User: What surface does this antibody Fv cover on its target, a bacterial DUF433 domain-containing protein?

Target sequence: MIDRITANPRILGGKPIIRGTRLSVEFILDLLASDVTEEEILEDYSHLTKDDIHACLRYAARSCKNEIYVEFGSVAA

Starting design: VH: EVKLVESGGGLVKPGGSLKLSCTASGINFSHLFLSWVRQIPEKRLEWVASIDHEGFPEYPDSVKGRFTISRDNVRNILYLQMSSLRSEDTALYYCARGMDLRYWGQGTLVTVSS VL: DIVMTQAAFSNPVTLGTSASISCRSTKSVVDFNGKTFLYWYLQKPGQSPQLLIYQLSNRYSGVPDRFSSSGSGTDFTLRISRVEAEDVGVYYCAQSLNEPPTFGGGTKLEIK

Predicted complex (target, then binder):
Amino acid sequence: MIDRITANPRILGGKPIIRGTRLSVEFILDLLASDVTEEEILEDYSHLTKDDIHACLRYAARSCKNEIYVEFGSVAA
Amino acid sequence: EVKLVESGGGLVKPGGSLKLSCTASGINFSHLFLSWVRQIPEKRLEWVASIDHEGFPEYPDSVKGRFTISRDNVRNILYLQMSSLRSEDTALYYCARGMDLRYWGQGTLVTVSS
Amino acid sequence: DIVMTQAAFSNPVTLGTSASISCRSTKSVVDFNGKTFLYWYLQKPGQSPQLLIYQLSNRYSGVPDRFSSSGSGTDFTLRISRVEAEDVGVYYCAQSLNEPPTFGGGTKLEIK
Repeated sequence: MIDRITANPRILGGKPIIRGTRLSVEFILDLLASDVTEEEILEDYSHLTKDDIHACLRYAARSCKNEIYVEFGSVAA
Repeated sequence: EVKLVESGGGLVKPGGSLKLSCTASGINFSHLFLSWVRQIPEKRLEWVASIDHEGFPEYPDSVKGRFTISRDNVRNILYLQMSSLRSEDTALYYCARGMDLRYWGQGTLVTVSS
Repeated sequence: DIVMTQAAFSNPVTLGTSASISCRSTKSVVDFNGKTFLYWYLQKPGQSPQLLIYQLSNRYSGVPDRFSSSGSGTDFTLRISRVEAEDVGVYYCAQSLNEPPTFGGGTKLEIK
């Protein structure tokens, strides 16, 4: 499958975007988090596919795999 | 069902200005892709402005520098500020929703005439 | 800009027969995924344009199956089988692959 998420320094300061659009991964995730349904997104942004929305989710999931959170304050208390 | 409603059209002299509005009740505009499209009576349709969810506007060369699209996401109003109007700007102006112009209002007539 | 070209009038048709409306683009309207960003709109007298066909061949909700659309490259055809009196109006093709979106000049469907 062709990589659907890319970055272009000239678009949104280089934020991860869906290829061929100005739609950031962040924007799509914020819509989903605000209870905008996949179907509603596709109606307004008809250039997108379900695979594009899922690519945003996979991109975020991969980003989380590489992060380790350390809580300093809670252990000291 | 949500309907788009344009207003603010009228008669204006060349060189004049008008501000068009587009509203829809019961809908949040903040995430939408919105456009203005005009139709010269009984002639072709012409895209005249679009604005994305972040407020980034785009225009064709025919209106760039004279027209300004804007959005008020709190009040859910789309605007088209038109200035330096010419007779060739006479048209029925529609607002449209979606990147593929899927939903259209009924239009507001702008007449530019001496 | 991608220029969309249509003839201003169709050949007049008899009710109940088929009509075809042609559209050409100056460049391909196919994206890197193979999706064709070609659209058909109907404007009935006194009304705003209404979507009939999106992305080459998909009928919008409520559009009868006697409407169909096909094409390849830069040549596209809307077919209307069993033309009815309510099909009278102006048919516009449009592309939305590239900004700006652009429209054909419209083809008026005439009934004999």

Expert: It covers the end of a helix and the following loop, from target E43 to H47, plus a neighboring patch that includes target L12, R22, F27 and L31. Every structure and binding outcome discussed here is computed rather than measured. Numbering runs sequentially along each chain, not by an antibody scheme.

User: Each round is compared with the best so far, the working design. Does L to Y at light-chain position 97 leave binding increased, decreased or unchanged?

Expert: Predicted binding is about unchanged, so L stays. This CDR-L3 leucine only grazes target H47, and tyrosine finds no lasting contact, which suggests that neither side chain contributes much.

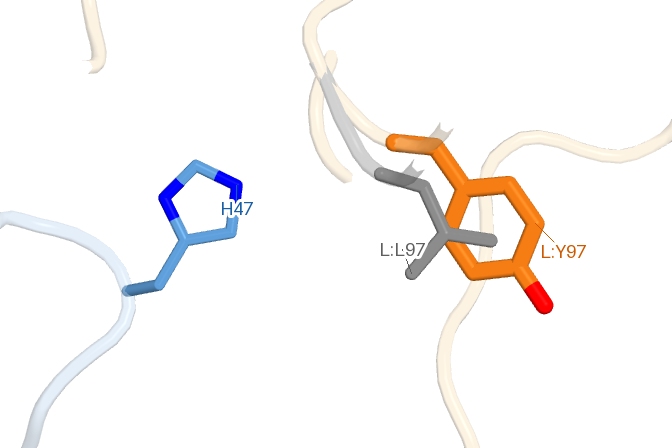
L to Y at light-chain position 97 near target H47, with the old side chain gray, the new one orange and target residues blue. Each close-up shows one of several predicted models, with close polar atoms joined by dashes; the discussion ignores those that don't recur across predictions.

User: How does F to Y at heavy-chain position 33 look for binding?

Expert: Promising: predicted binding improves, and the substitution enters the working design. Both rings pack against target Y45 from CDR-H1. The added hydroxyl may suit a partly polar environment, but no new contact explains the gain.

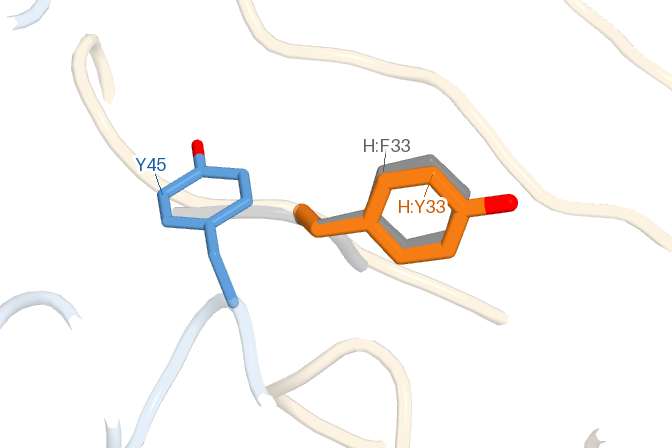
F to Y at heavy-chain position 33, with target Y45.

User: Is R to I at heavy-chain position 97 a gain-of-affinity substitution?

Expert: No, predicted affinity falls sharply, so R stays. This CDR-H3 arginine forms a salt bridge with target D44, whereas the isoleucine variant cannot be placed reliably on the target. A short hydrophobic side chain probably leaves that carboxylate without its partner.

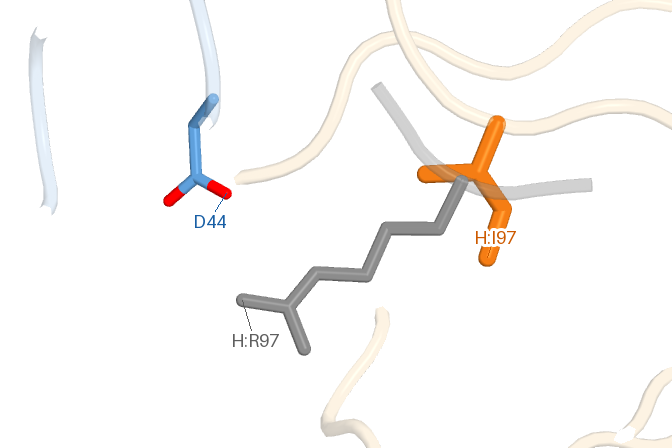
R to I at heavy-chain position 97, with target D44.

User: Up, down or flat: binding after D to R at heavy-chain position 52 and D to H at heavy-chain position 100?

Expert: Far down in the prediction, and neither is kept. Heavy-chain D52 pairs with target R22, and heavy-chain D100 rests against target S46. The variant has no dependable binding geometry. Placing arginine opposite arginine could cause repulsion, but the two substitutions cannot be judged separately.

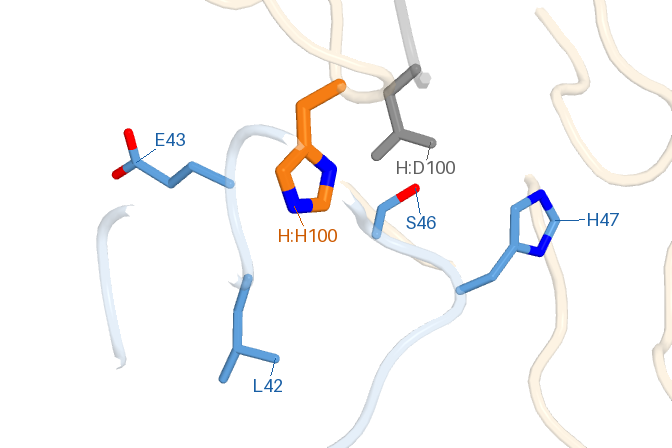
D to H at heavy-chain position 100, with target L42, E43, S46 and H47.

User: Would N to F at light-chain position 33 make the antibody bind any differently from the working design?

Expert: Yes, it is predicted to bind more weakly, so N stays. The CDR-L1 asparagine brushes target T49, while phenylalanine holds no consistent contact. So small a contact hardly explains the loss, though an exposed hydrophobic ring may be unfavorable.

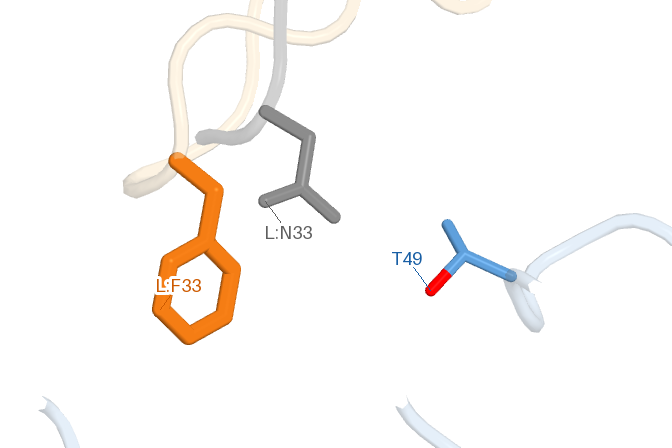
N to F at light-chain position 33, with target T49.

User: Take G to L at heavy-chain position 98 with S to N at light-chain position 96. Is binding increased, decreased or unchanged?

Expert: Greatly decreased, by prediction, and both are dropped. Heavy-chain G98 lightly touches target D44, and the backbone of light-chain S96 hydrogen-bonds to target H47. With the substitutions, the complex cannot be modelled confidently. Larger side chains might crowd the interface or reshape the loops, and either change could be responsible.

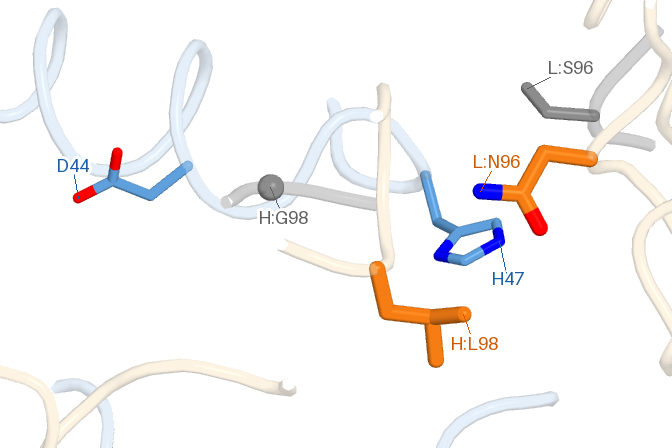
S to N at light-chain position 96 and G to L at heavy-chain position 98, with target D44 and H47.

User: How do D to N at heavy-chain position 52 and S to D at light-chain position 96 look together?

Expert: Poor; modelled binding deteriorates, and the working design stands. Heavy-chain N52 loses the salt bridge to target R22 and only skims target Y45. Light-chain D96 packs against and hydrogen-bonds to target H47, replacing serine's backbone bond. Elsewhere, heavy-chain R97 gains packing against target D44, while light-chain K35 loses its bond to the target L48 backbone. Both variants that remove heavy-chain D52 fare worse, hinting that its charge matters, though neither isolates it.

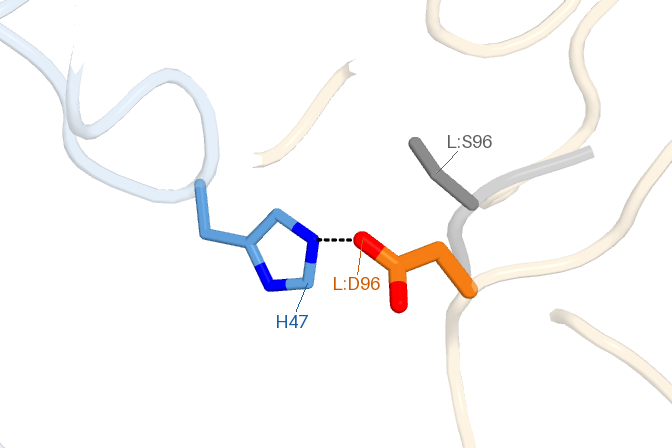
S to D at light-chain position 96, with target H47.

User: Does Y to I at heavy-chain position 103, with F to Y at light-chain position 37, gain affinity?

Expert: No, the pair reduces predicted affinity and is set aside. Isoleucine cannot make the hydrogen bond from heavy-chain Y103 to target E43, and light-chain Y37 only grazes target H47, where phenylalanine packs. The bonds from light-chain K35 to target L48 and light-chain S96 to target H47 also disappear, so the cost may be spread across both chains.

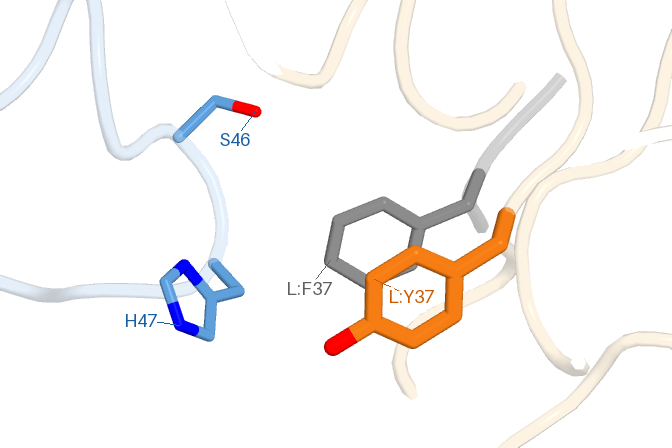
F to Y at light-chain position 37, with target S46 and H47.

User: Up, down or flat: binding after M to Q at heavy-chain position 99 and K to R at light-chain position 35?

Expert: Up, as computed, and both join the working design. Heavy-chain Q99 keeps methionine's backbone-to-backbone bond with target D44 and its packing against Y45, and trades packing on target H47 for hydrogen bonds to the S46 and H47 backbone. Light-chain R35 bonds to the backbone of target S46 and L48, as lysine does, and adds H47. Both side chains offer several donor hydrogens, which plausibly suits a loop with exposed carbonyls, but their shares of the gain are unknown.

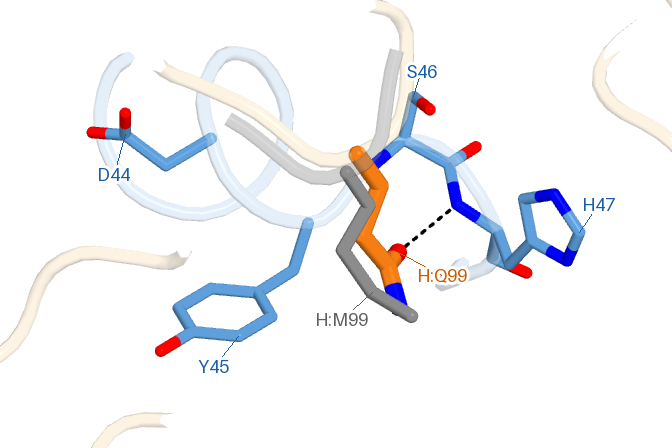
M to Q at heavy-chain position 99, with target D44, Y45, S46 and H47.

User: Would F to M at light-chain position 37 change how the antibody binds?

Expert: No, predicted strength is essentially the same, and F stays. Methionine swaps the ring's packing on target H47 for glancing contacts with S46 and H47. Meanwhile, target H47 gains packing from heavy-chain Q99 and a hydrogen bond from light-chain S96, which may compensate.

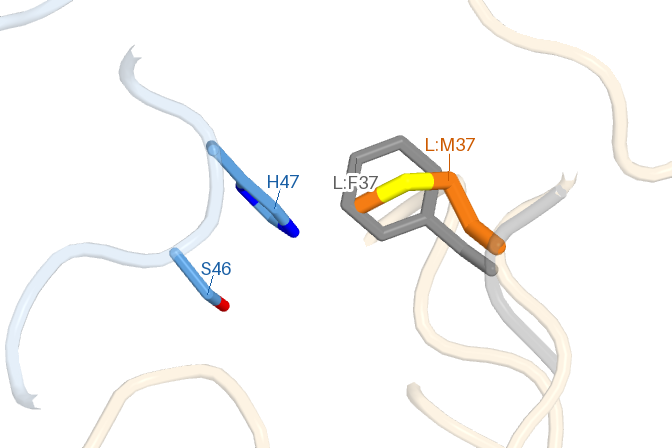
F to M at light-chain position 37, with target S46 and H47.

User: Classify binding after Y to D at heavy-chain position 103 and R to I at light-chain position 35: increased, decreased or unchanged?

Expert: Sharply decreased in the prediction, so neither is kept. Heavy-chain D103 loses tyrosine's bond to target E43. Light-chain I35 merely brushes target T49, giving up arginine's bonds to the loop backbone. These losses apparently outweigh new contacts from heavy-chain H53 to target Y45 and from heavy-chain R97 to target E43 and D44.

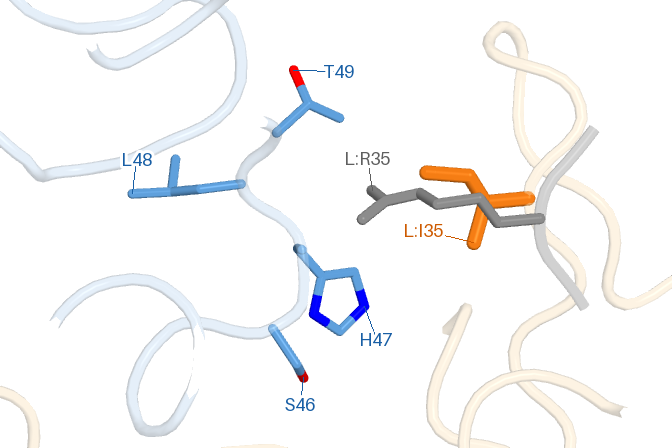
R to I at light-chain position 35, with target S46, H47, L48 and T49.

User: How do E to D at heavy-chain position 54 and E to L at light-chain position 99 look?

Expert: Promising: computed binding improves, and both are carried forward. In CDR-H2, the shorter acid keeps the packing against target L12 and adds a salt bridge to target R22. Light-chain position 99 makes no persistent target contact with either residue. The bridge is a plausible cause, but removing the light-chain charge could also help indirectly.

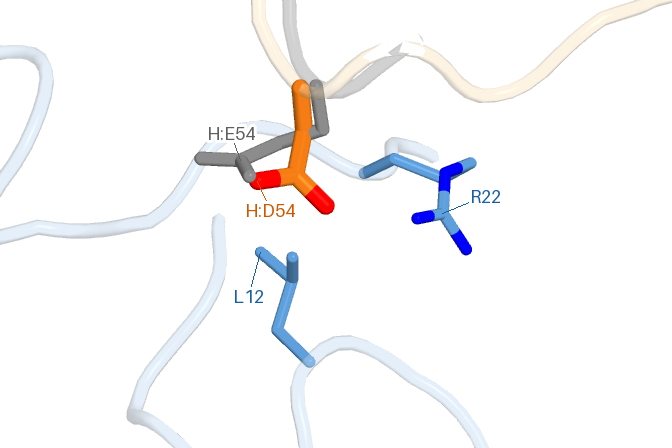
E to D at heavy-chain position 54, with target L12 and R22.

User: Is R to A at heavy-chain position 102 a gain-of-affinity substitution?

Expert: No, it greatly reduces predicted affinity, so R stays. This CDR-H3 arginine hydrogen-bonds to the backbone of target E43, while alanine makes no stable contact. Heavy-chain H53 and R97 gain contacts with target Y45 and D44 respectively, and heavy-chain D100 switches from packing to hydrogen bonding with target S46. Arginine's reach and positive charge probably both suit this acidic helix end.

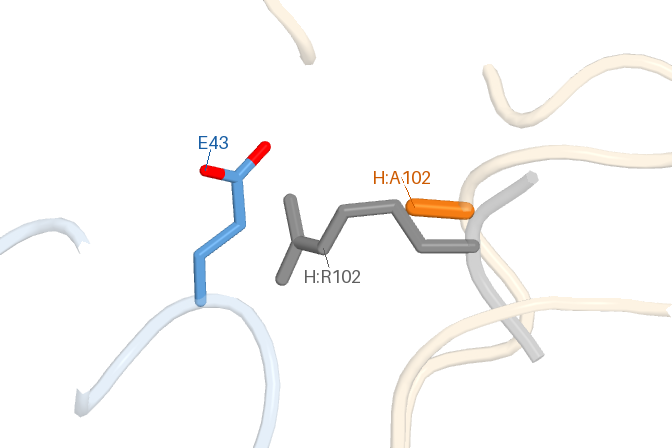
R to A at heavy-chain position 102, with target E43.

User: Up, down or flat: binding after H to P at heavy-chain position 31 together with R to A at heavy-chain position 102?

Expert: Down, by prediction, and the pair is dropped. Proline keeps histidine's packing on target F27 and its backbone bond to target Y45, but loses target L31. Alanine again forfeits the bond to target E43, and heavy-chain D100 makes the same switch. The contacts do not explain why the decline is milder than with alanine alone.

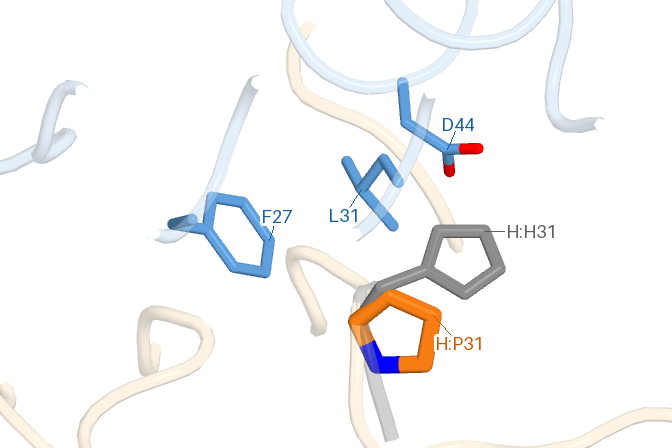
H to P at heavy-chain position 31, with target F27, L31 and D44.

User: Would H to P at heavy-chain position 31 make any difference by itself?

Expert: Essentially none to predicted binding, so H stays. Here proline preserves the packing on target F27 and L31 and the backbone bond to Y45. Histidine's imidazole seems dispensable, which points to the alanine as the source of the previous round's loss.

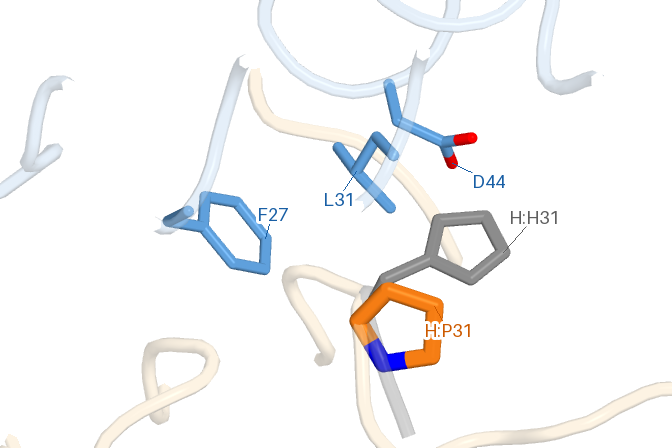
H to P at heavy-chain position 31, beside target F27, L31 and D44.

User: With H to N at heavy-chain position 53 and F to Y at heavy-chain position 56, is binding increased, decreased or unchanged?

Expert: Decreased, as modelled, and neither is adopted. Heavy-chain H53 packs against target L23 and F27, whereas the smaller asparagine reaches only F27. Either ring at heavy-chain position 56 lies against target R22. The lost packing may be the cause, though the added hydroxyl cannot be excluded.

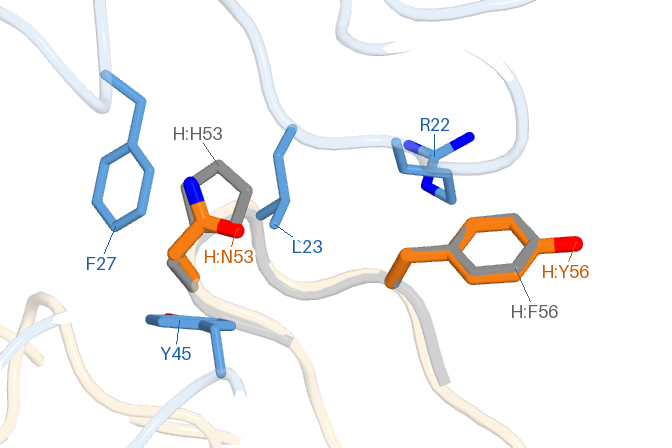
H to N at heavy-chain position 53 and F to Y at heavy-chain position 56, with target R22, L23, F27 and Y45.

User: Which design is best overall?

Expert: The one carrying heavy-chain Y33, D54 and Q99 with light-chain R35 and L99. Its predicted binding is far better than the starting design's, with moderate confidence in the modelled interface.

Final design: VH: EVKLVESGGGLVKPGGSLKLSCTASGINFSHLYLSWVRQIPEKRLEWVASIDHDGFPEYPDSVKGRFTISRDNVRNILYLQMSSLRSEDTALYYCARGQDLRYWGQGTLVTVSS VL: DIVMTQAAFSNPVTLGTSASISCRSTKSVVDFNGRTFLYWYLQKPGQSPQLLIYQLSNRYSGVPDRFSSSGSGTDFTLRISRVEAEDVGVYYCAQSLNLPPTFGGGTKLEIK

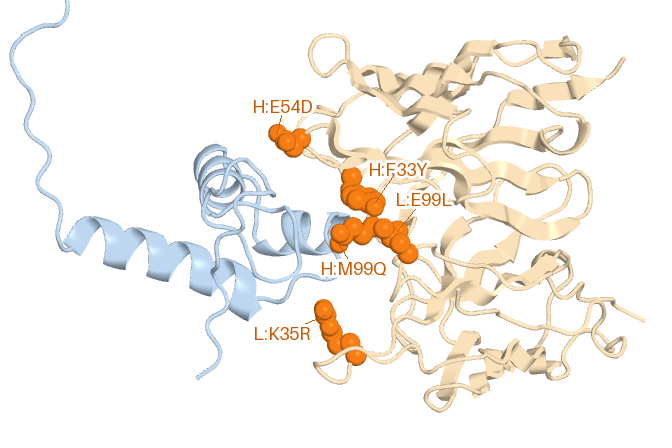
The whole final complex, with the target pale blue, the binder pale orange and side chains that differ from the start as orange spheres.

User: What does this target want from a binder?

Expert: The predictions favor complementary charges: arginines at heavy-chain positions 97 and 102 for target D44 and E43, and aspartates at heavy-chain positions 52 and 54 for target R22. Along the target backbone from S46 to L48, they favor long hydrogen-bond donors, namely heavy-chain Q99 and light-chain R35. The two heavy-chain arginines have support from single substitutions, while the others are inferred from paired ones.

Rings supply much of the packing. Tyrosine is preferred over phenylalanine at heavy-chain position 33 against target Y45, and heavy-chain H53 covers target L23 and F27. There is some latitude, with proline tolerated at heavy-chain position 31, methionine at light-chain position 37 and tyrosine at light-chain position 97.

The predictions argue against replacing the charged and donor residues with hydrophobic ones, and against phenylalanine at light-chain position 33. More tentatively, they discourage neutralizing or reversing heavy-chain D52, replacing heavy-chain Y103, or enlarging heavy-chain G98 and light-chain S96.